# Editing a minibinder against a ComN-like regulator

The target was the ComN-like post-transcriptional regulator from Erysipelotrichaceae.

Target sequence: MESLDLKNKQIQLTLMLKLQQLQREQLPGLNYKNLEDVMQKLVWKRNQPKTLHEAVNDILSLSADQIVRFLSKQAIIEGYHQELSEFSDLIGGRNV

Starting binder: MEESVLEGFTVDELEEVLNAYQFAIYEAESKGSASSEEGKKIIDDLKEFIRVVTRKIKRMMNQ

Structure prediction before any mutation:
């Protein structure tokens, strides 16, 4: 078994399937990069899969709620980084 | 899902994917996840994709 990461073709295939399901059923604005970020930075951060079966199960078990909660937090963090260039005087106005 | 996404895979790699997806369906059905509307839709998508991959493997092996 080759590495079980985001460069693995079998994992990429499974992510594309999951993305299509999510876009059709719950999150029409979701993109592939969003899904990669959730897998890398949330799901697999501390729980790397050991088999393809485990990786597939992790991807397919991911809920829309988990995705929305993670991406909302990520957007807040990225907004704070942008404050360094444009909105430093708007501290506190971007809390969600 | 279009078969073009399967270009560049070997038969062995596709068989591994089939095995993993069949196992995911089995586990979902065993845990009762398949009884919800969301679970049924996920399983239906997996079954459709399994048909696509199976057809691709058969063509590769019959060449």
């Amino acid at each position: 078994m080759e590495s079980l990461d985001l460069k693995n073709k079998q994992i990429q295939l499974t992510l594309m399937l999951k993305l299509q399901q999510l876009q059709r059923e719950q999150l029409p604005g979701l993109n592939y990069k969003n899904l990669e970020d959730v897998m890398q930075k949330l799901v697999w951060k501390r729980n790397q899969p050991k088999t393809l079966h485990e990786a597939v199960n992790d991807i397919l078990s991911l809920s829309a709620d988990q995705i929305v909660r993670f991406l909302s937090k990520q957007a807040i963090i990225e907004g704070y980084h942008q404050e360094l260039s444009e909105f430093s005087d708007l501290i506190g106005g971007r809390n969600v | 899902m279009e078969e073009s996404v399967l270009e560049g895979f070997t038969v062995d790699e596709l068989e591994e994917v089939l095995n993993a997806y069949q196992f995911a369906i089995y586990e979902a059905e065993s845990k009762g996840s398949a009884s919800s509307e969301e679970g049924k839709k996920i399983i239906d998508d997996l079954k459709e994709f399994i048909r696509v991959v199976t057809r691709k493997i058969k063509r590769m092996m019959n060449q």

All structures and binding changes described here were predicted by computer, and none was measured.

## Binder helix 2 and its neighbours

Round 1 changed the binder's Glu16 to Lys and Tyr21 to Leu, and predicted binding was much weaker. These helix 2 residues had hydrogen-bonded to target Gln10 and Thr14, respectively, and the tyrosine had also rested against target Leu17 and Val56. The variant could not be placed reliably, so the effects of reversing a charge and removing a ring remained unclear.

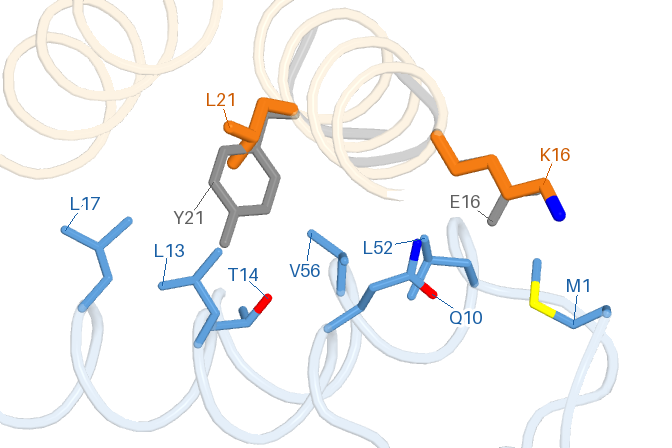
Tyr21 to Leu and Glu16 to Lys, overlaid on the parent's pose, with old side chains gray, new ones orange and target residues, including Gln10, Thr14 and Leu17, blue. In every panel, a dashed line is a polar contact in that particular model; a bond that most other predictions lack is treated as absent in the text.

In round 2, Val17 to Ile, Tyr21 to Asn and Ala24 to Ser were together predicted to be deleterious. The isoleucine added a contact with target Leu52, while position 24 stayed at the fringe. The short asparagine, however, lost the hydrogen bond to target Thr14 and only grazed Leu17, Val56 and Leu60. Losing the ring's packing was a plausible cause.

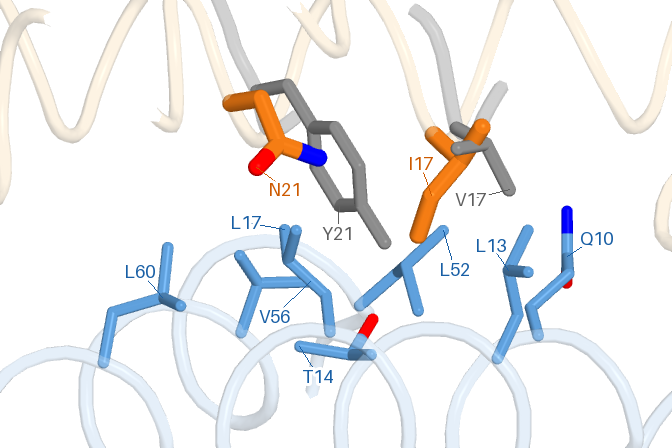
Tyr21 to Asn and Val17 to Ile, near target Gln10, Thr14, Leu17, Leu52 and Val56.

Round 3 made a single edit, Glu27 to Tyr, and predicted binding was stronger. The glutamate had hydrogen-bonded to target His53, whereas the tyrosine lay against target Asn57. A broad ring may have offered more here than a hydrogen bond for which water could compete. This variant became the parent sequence, the basis for further edits.

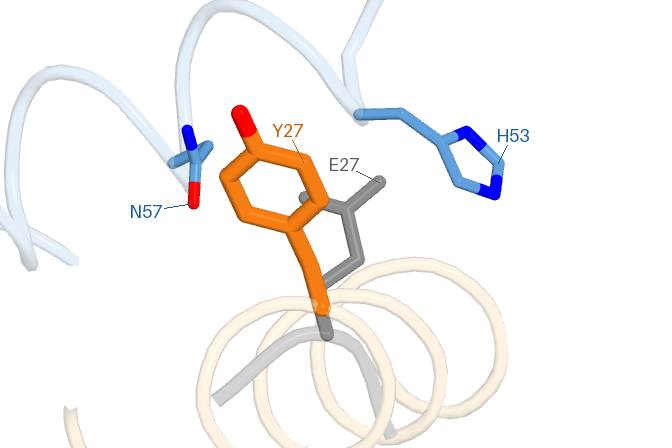
Glu27 to Tyr beside target His53 and Asn57.

Round 4 combined Ala20 to Val, Lys41 to Tyr and Asp45 to Glu, a set predicted to be strongly deleterious. Binder Ala20 had nestled against target Leu52, His53 and Val56, while on binder helix 3, Lys41 and Asp45 had formed salt bridges with target Glu25 and Arg24. No dependable pose emerged. Crowding by the branched valine and loss of the lysine's charge were both possible reasons.

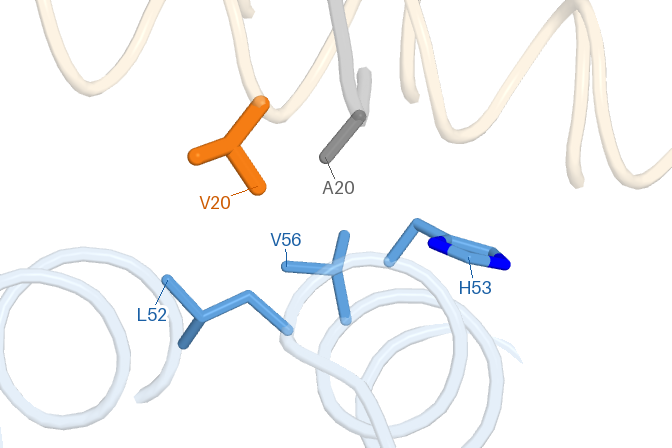
Ala20 to Val with target Leu52, His53 and Val56.

With Val5 to Phe, Val17 to Asp and Ala20 to Thr in round 5, predicted binding was weaker. On helix 1, the phenylalanine reached beyond target Leu13 to Met16, Leu17 and Gln20. But the aspartate put a charge against the target's nonpolar Leu13, and the threonine kept only target Leu52 of the alanine's partners. Either cost may have outweighed the added packing.

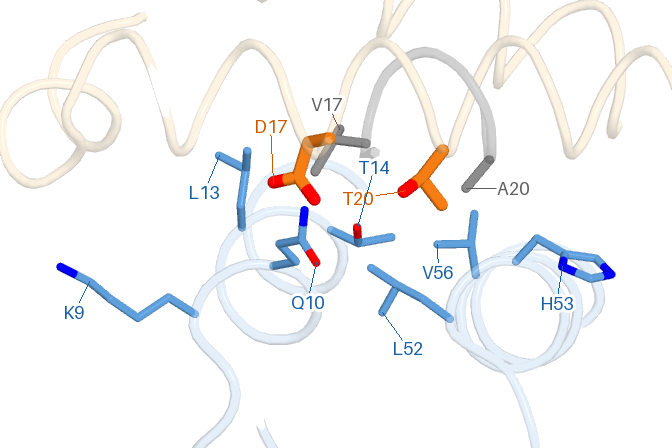
Ala20 to Thr and Val17 to Asp, near target Gln10, Leu13, Leu52 and His53.

## The target helix around Leu13 and Leu17

Round 6 introduced Glu13 to Pro, Asn19 to Phe and Phe49 to Ser into the binder, and predicted binding fell sharply. The glutamate had formed a salt bridge with target Lys9, the asparagine had hydrogen-bonded to target His53, and the phenylalanine had covered target Leu13 and Leu17. Each edit removed the chemistry behind its contact, and proline can also distort a helix. With no reliable pose, none could be singled out.

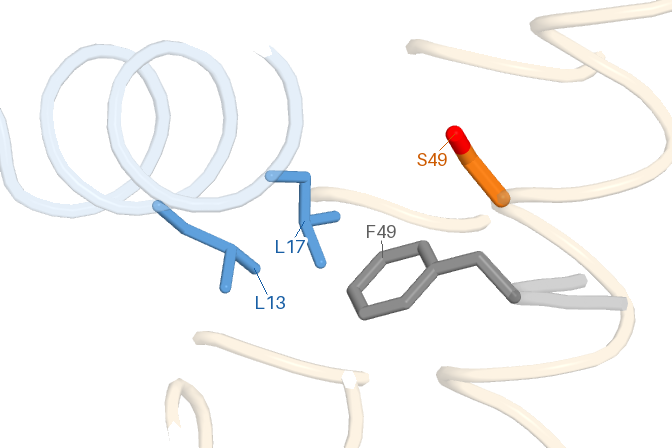
Phe49 to Ser opposite target Leu13 and Leu17.

Phe9 to Glu and Asp45 to Glu, paired in round 7, were predicted to be highly deleterious. The binder's loop residue Phe9 had lain against target Lys9, Gln10 and Leu13. The variant sat differently, with its Glu9 hydrogen-bonded to the backbone of target Leu52 and His53, and its position 45 paired with target Lys9 instead of Arg24. These new bonds probably reflected the loss of the original fit more than any useful gain.

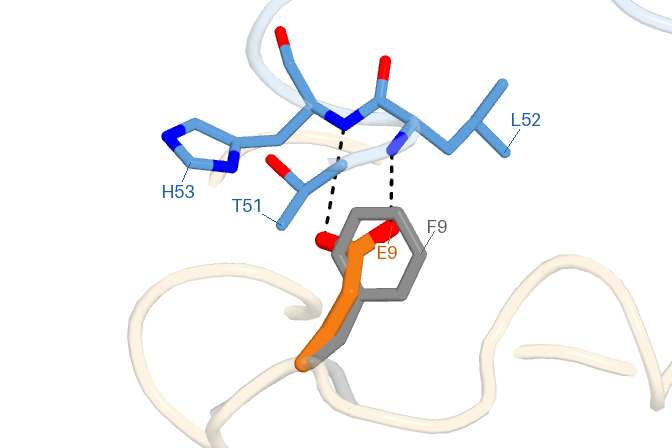
Phe9 to Glu near target Thr51, Leu52 and His53, with the parent binder overlaid on the new pose.

Round 8 tried Val5 to Phe, Tyr21 to Leu and Lys41 to Asn, giving far weaker predicted binding. The old side chains had met target Leu13, the Thr14 region and Glu25, respectively; the variant had no trustworthy placement. Both designs carrying leucine at position 21 had now behaved this way, which suggested that the ring mattered, although that edit was never made alone.

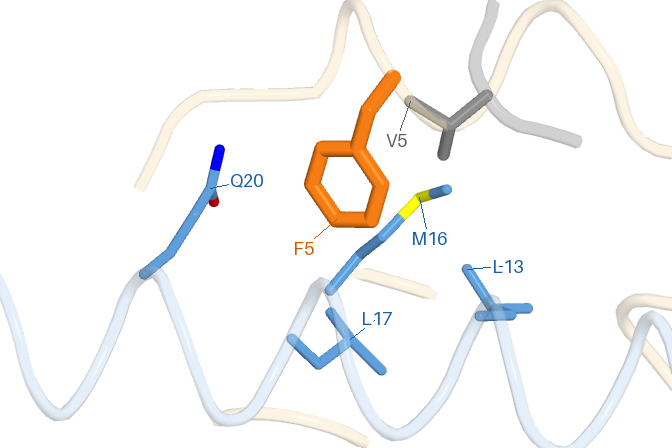
Val5 to Phe alongside target Leu13, Met16, Leu17 and Gln20.

In round 9, Gly8 to Ala and Phe49 to Tyr were predicted to be beneficial. The phenylalanine on helix 3 had touched target Leu13 and Leu17. The tyrosine lay against target Leu17 and Leu60 and hydrogen-bonded to Gln21 and the backbone of Lys18. Binder position 8, meanwhile, lost its backbone hydrogen bond to target Lys9, and binder Glu13 traded its salt bridge with that lysine for packing. A ring that added polar anchors was the likelier source of the gain, but both edits entered the parent sequence together.

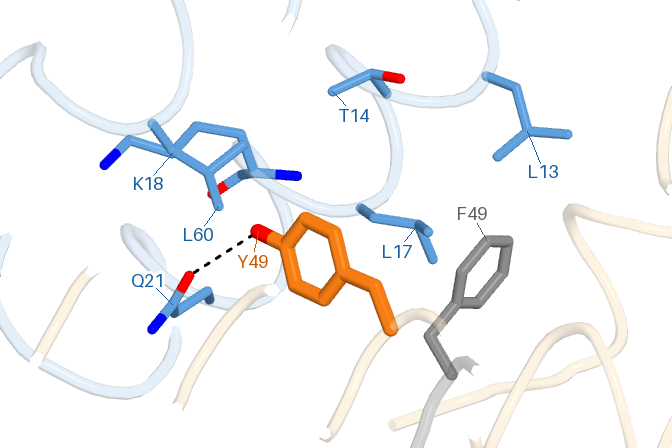
Phe49 to Tyr among target Leu17, Lys18, Gln21 and Leu60.

## The target patch at Leu52 and His53

Round 10 changed only Ala20 to Ile, and predicted binding was much weaker. The alanine had sat against target Leu52, but the isoleucine met target Gln10, Leu13 and Thr14 in a different pose. The original arrangement apparently left little room here, a reading consistent with the earlier valine and threonine variants. Extra hydrophobic bulk is of little use where it cannot fit.

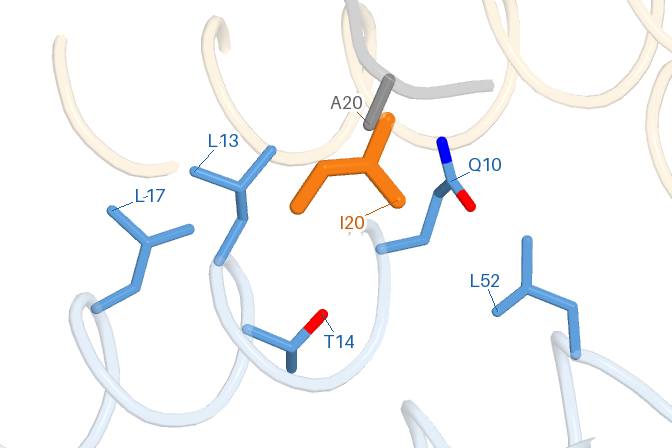
Ala20 to Ile near target Gln10, Leu13, Thr14 and Leu52, with the parent binder overlaid on the new pose.

Phe23 to Met, the edit in round 11, was predicted to be neutral. Both side chains reached from helix 2 to target His53, suggesting that this contact did not require an aromatic ring. The parent sequence kept Phe23.

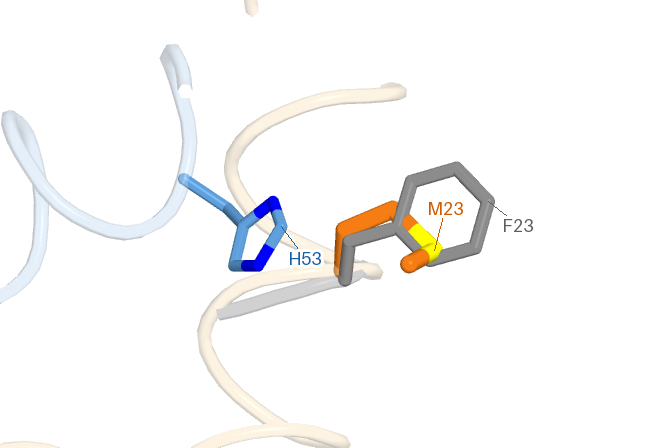
Phe23 to Met next to target His53.

## The binder's loops and helix 3

Round 12 brought together Phe9 to Met, Ser33 to Glu and Lys40 to Leu, and predicted binding weakened. Binder positions 33 and 40 made no lasting target contact before or after. The methionine kept target Lys9 and Leu13 but exchanged Met16 for Gln10, and contacts shifted along binder helix 1. A flexible chain may have supported the loop less well than a ring, though the contacts gave no clear explanation.

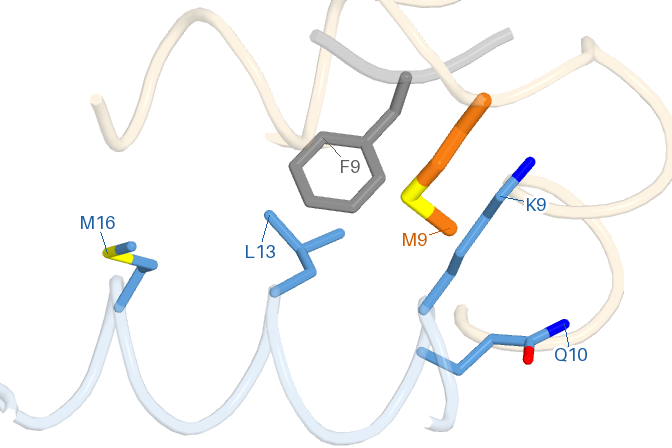
Phe9 to Met with target Lys9, Gln10, Leu13 and Met16.

On its own in round 13, Asp45 to Phe was predicted to be strongly deleterious. In this parent sequence the aspartate hydrogen-bonded to target Gln21, whereas the phenylalanine merely leaned on it. Binder Tyr49, one helical turn away, also lost its hydrogen bond to the backbone of target Lys18. The nonpolar ring thus seemed to disturb a small polar network extending beyond its own position.

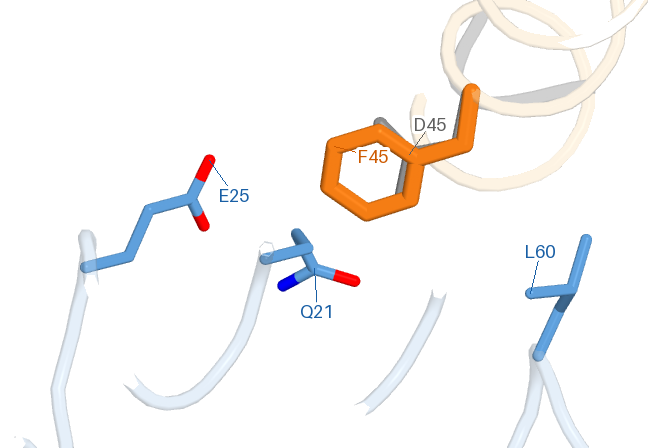
Asp45 to Phe near target Gln21, Glu25 and Leu60.

Round 14 paired Tyr21 to Phe with Asp45 to His, leaving predicted binding about the same. The phenylalanine gave up the hydrogen bond to target Thr14 but lay against Thr14, Leu17 and Val56. The histidine kept a hydrogen bond to target Gln21 and added one to Glu25. Elsewhere, binder Lys41 lost its salt bridge to target Glu25, while binder Glu48 gained one to target Arg24. The ring at 21 and hydrogen bonding at 45 may have been the essential features, although opposing effects could also have cancelled. Neither edit was kept.

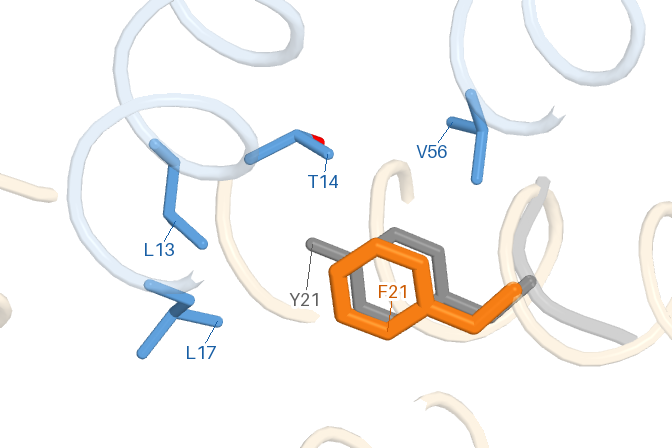
Tyr21 to Phe facing target Leu13, Thr14, Leu17 and Val56.

After Phe9 to Ile, Ala20 to Met and Tyr49 to Asp in round 15, predicted binding was far weaker. No convincing pose was found, but the old contacts suggested several costs. The edits took a ring away from target Leu13 and Met16, added bulk beside target Leu52, and put a short, charged side chain where tyrosine had covered target Leu17 and Leu60.

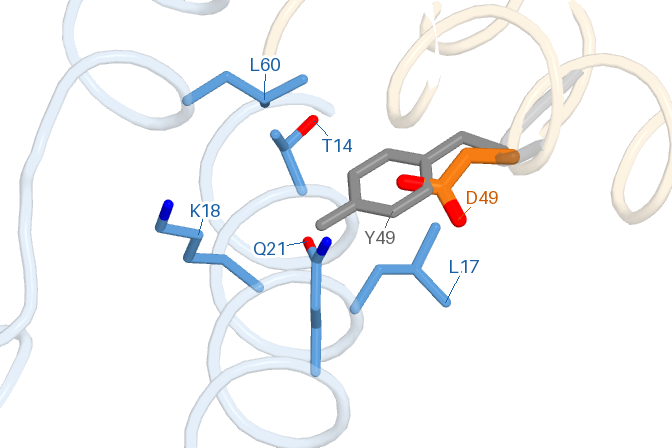
Tyr49 to Asp, overlaid on the parent's pose, near target Leu17, Lys18, Gln21 and Leu60.

## The target's Lys9 and Gln10 region

Round 16 changed Glu2 to Val, Phe9 to Tyr and Phe23 to Leu, a combination predicted to be beneficial. On helix 1, the valine replaced a backbone hydrogen bond to target Gln20 with packing against target Leu17 and Gln20. The loop tyrosine stayed against target Lys9 and Leu13 and hydrogen-bonded to the backbone of both, while the leucine maintained contact with target His53. Binder Ala8 and Glu13 also gained a backbone hydrogen bond and a salt bridge, respectively, to target Lys9. Adding a hydroxyl to a well-seated ring may again have helped, but no edit was isolated. All three passed into the parent sequence.

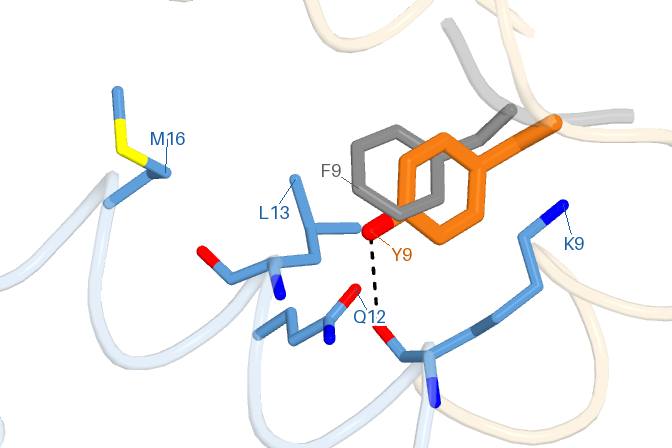
Phe9 to Tyr beside target Lys9, Gln12, Leu13 and Met16.

Leu14 to Val, Glu16 to Phe and Tyr49 to Ser followed in round 17, and predicted binding dropped steeply. The leucine had only brushed target Leu13, and the glutamate had rested on target Gln10. Serine retained a hydroxyl but was probably too short to reproduce the tyrosine's bonds to target Lys18 and Gln21, or its packing. The variant could not be positioned well enough to check this.

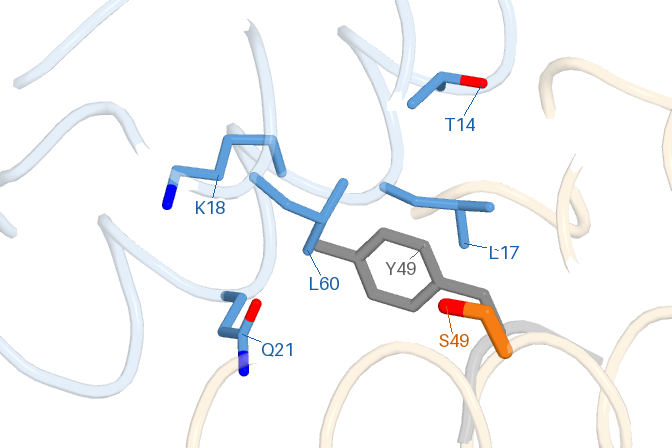
Tyr49 to Ser, overlaid on the parent's pose, with target Leu17, Lys18, Gln21 and Leu60.

In round 18, Glu13 to Val and Glu16 to Lys were predicted to be strongly deleterious. Both helix 2 positions still contacted target Gln10, but the salt bridge to target Lys9 disappeared, as did binder Ala8's hydrogen bond to that lysine and binder Val2's contact with target Gln20. Removing two negative charges and adding a positive one near a target lysine probably spoiled the electrostatic match.

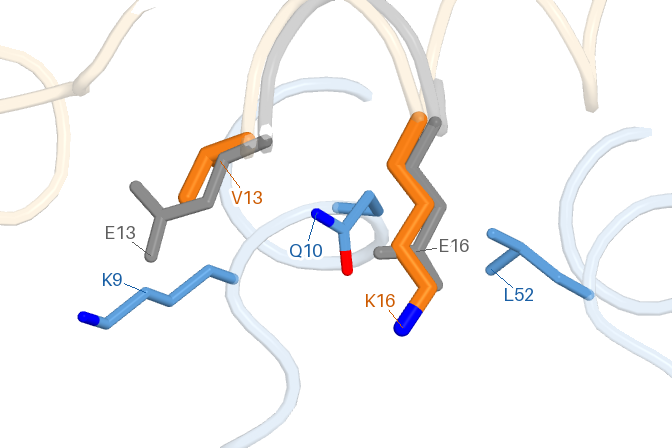
Glu13 to Val and Glu16 to Lys, near target Lys9, Gln10 and Leu52.

## The interface as a whole

The best design came from round 16, with predicted binding far stronger than at the start. It carried Glu2 to Val, Gly8 to Ala, Phe9 to Tyr, Phe23 to Leu, Glu27 to Tyr and Phe49 to Tyr.

Final binder: MVESVLEAYTVDELEEVLNAYQLAIYYAESKGSASSEEGKKIIDDLKEYIRVVTRKIKRMMNQ

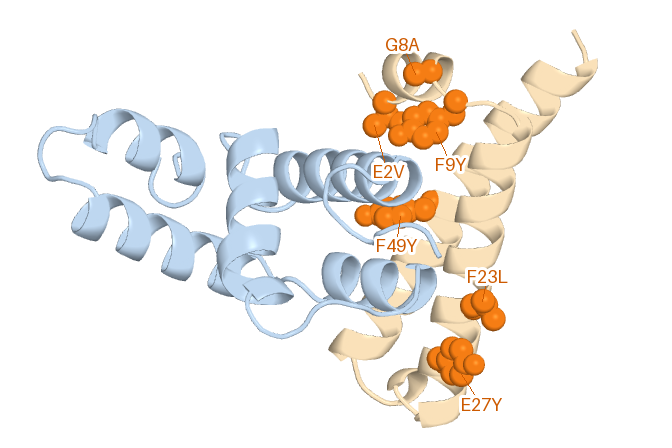
The final complex, with the target pale blue, the binder pale orange and side chains that differ from the start as orange spheres.

The predictions favored aromatic rings at binder positions 9, 21 and 49, covering the target's Leu13, Leu17, Val56 and Leu60. Tyrosine at 9 and 49 also reached the target backbone, though each arrived with other edits; at 21, the ring appeared to matter more than the hydroxyl. Tyrosine at 27, near target His53 and Asn57, was the only gain traced to a single edit, while position 23 accepted several nonpolar side chains.

Around this core, the favored binder had a small alanine at 20, a hydrogen-bonding side chain at 45 for target Gln21, and glutamates at 13 and 16 near target Lys9 and Gln10. The predictions argued most directly against bulk at 20 and a purely nonpolar ring at 45. Combined edits also suggested avoiding nonaromatic replacements at 9, 21 and 49, and any shift toward positive charge near the target's Lys9.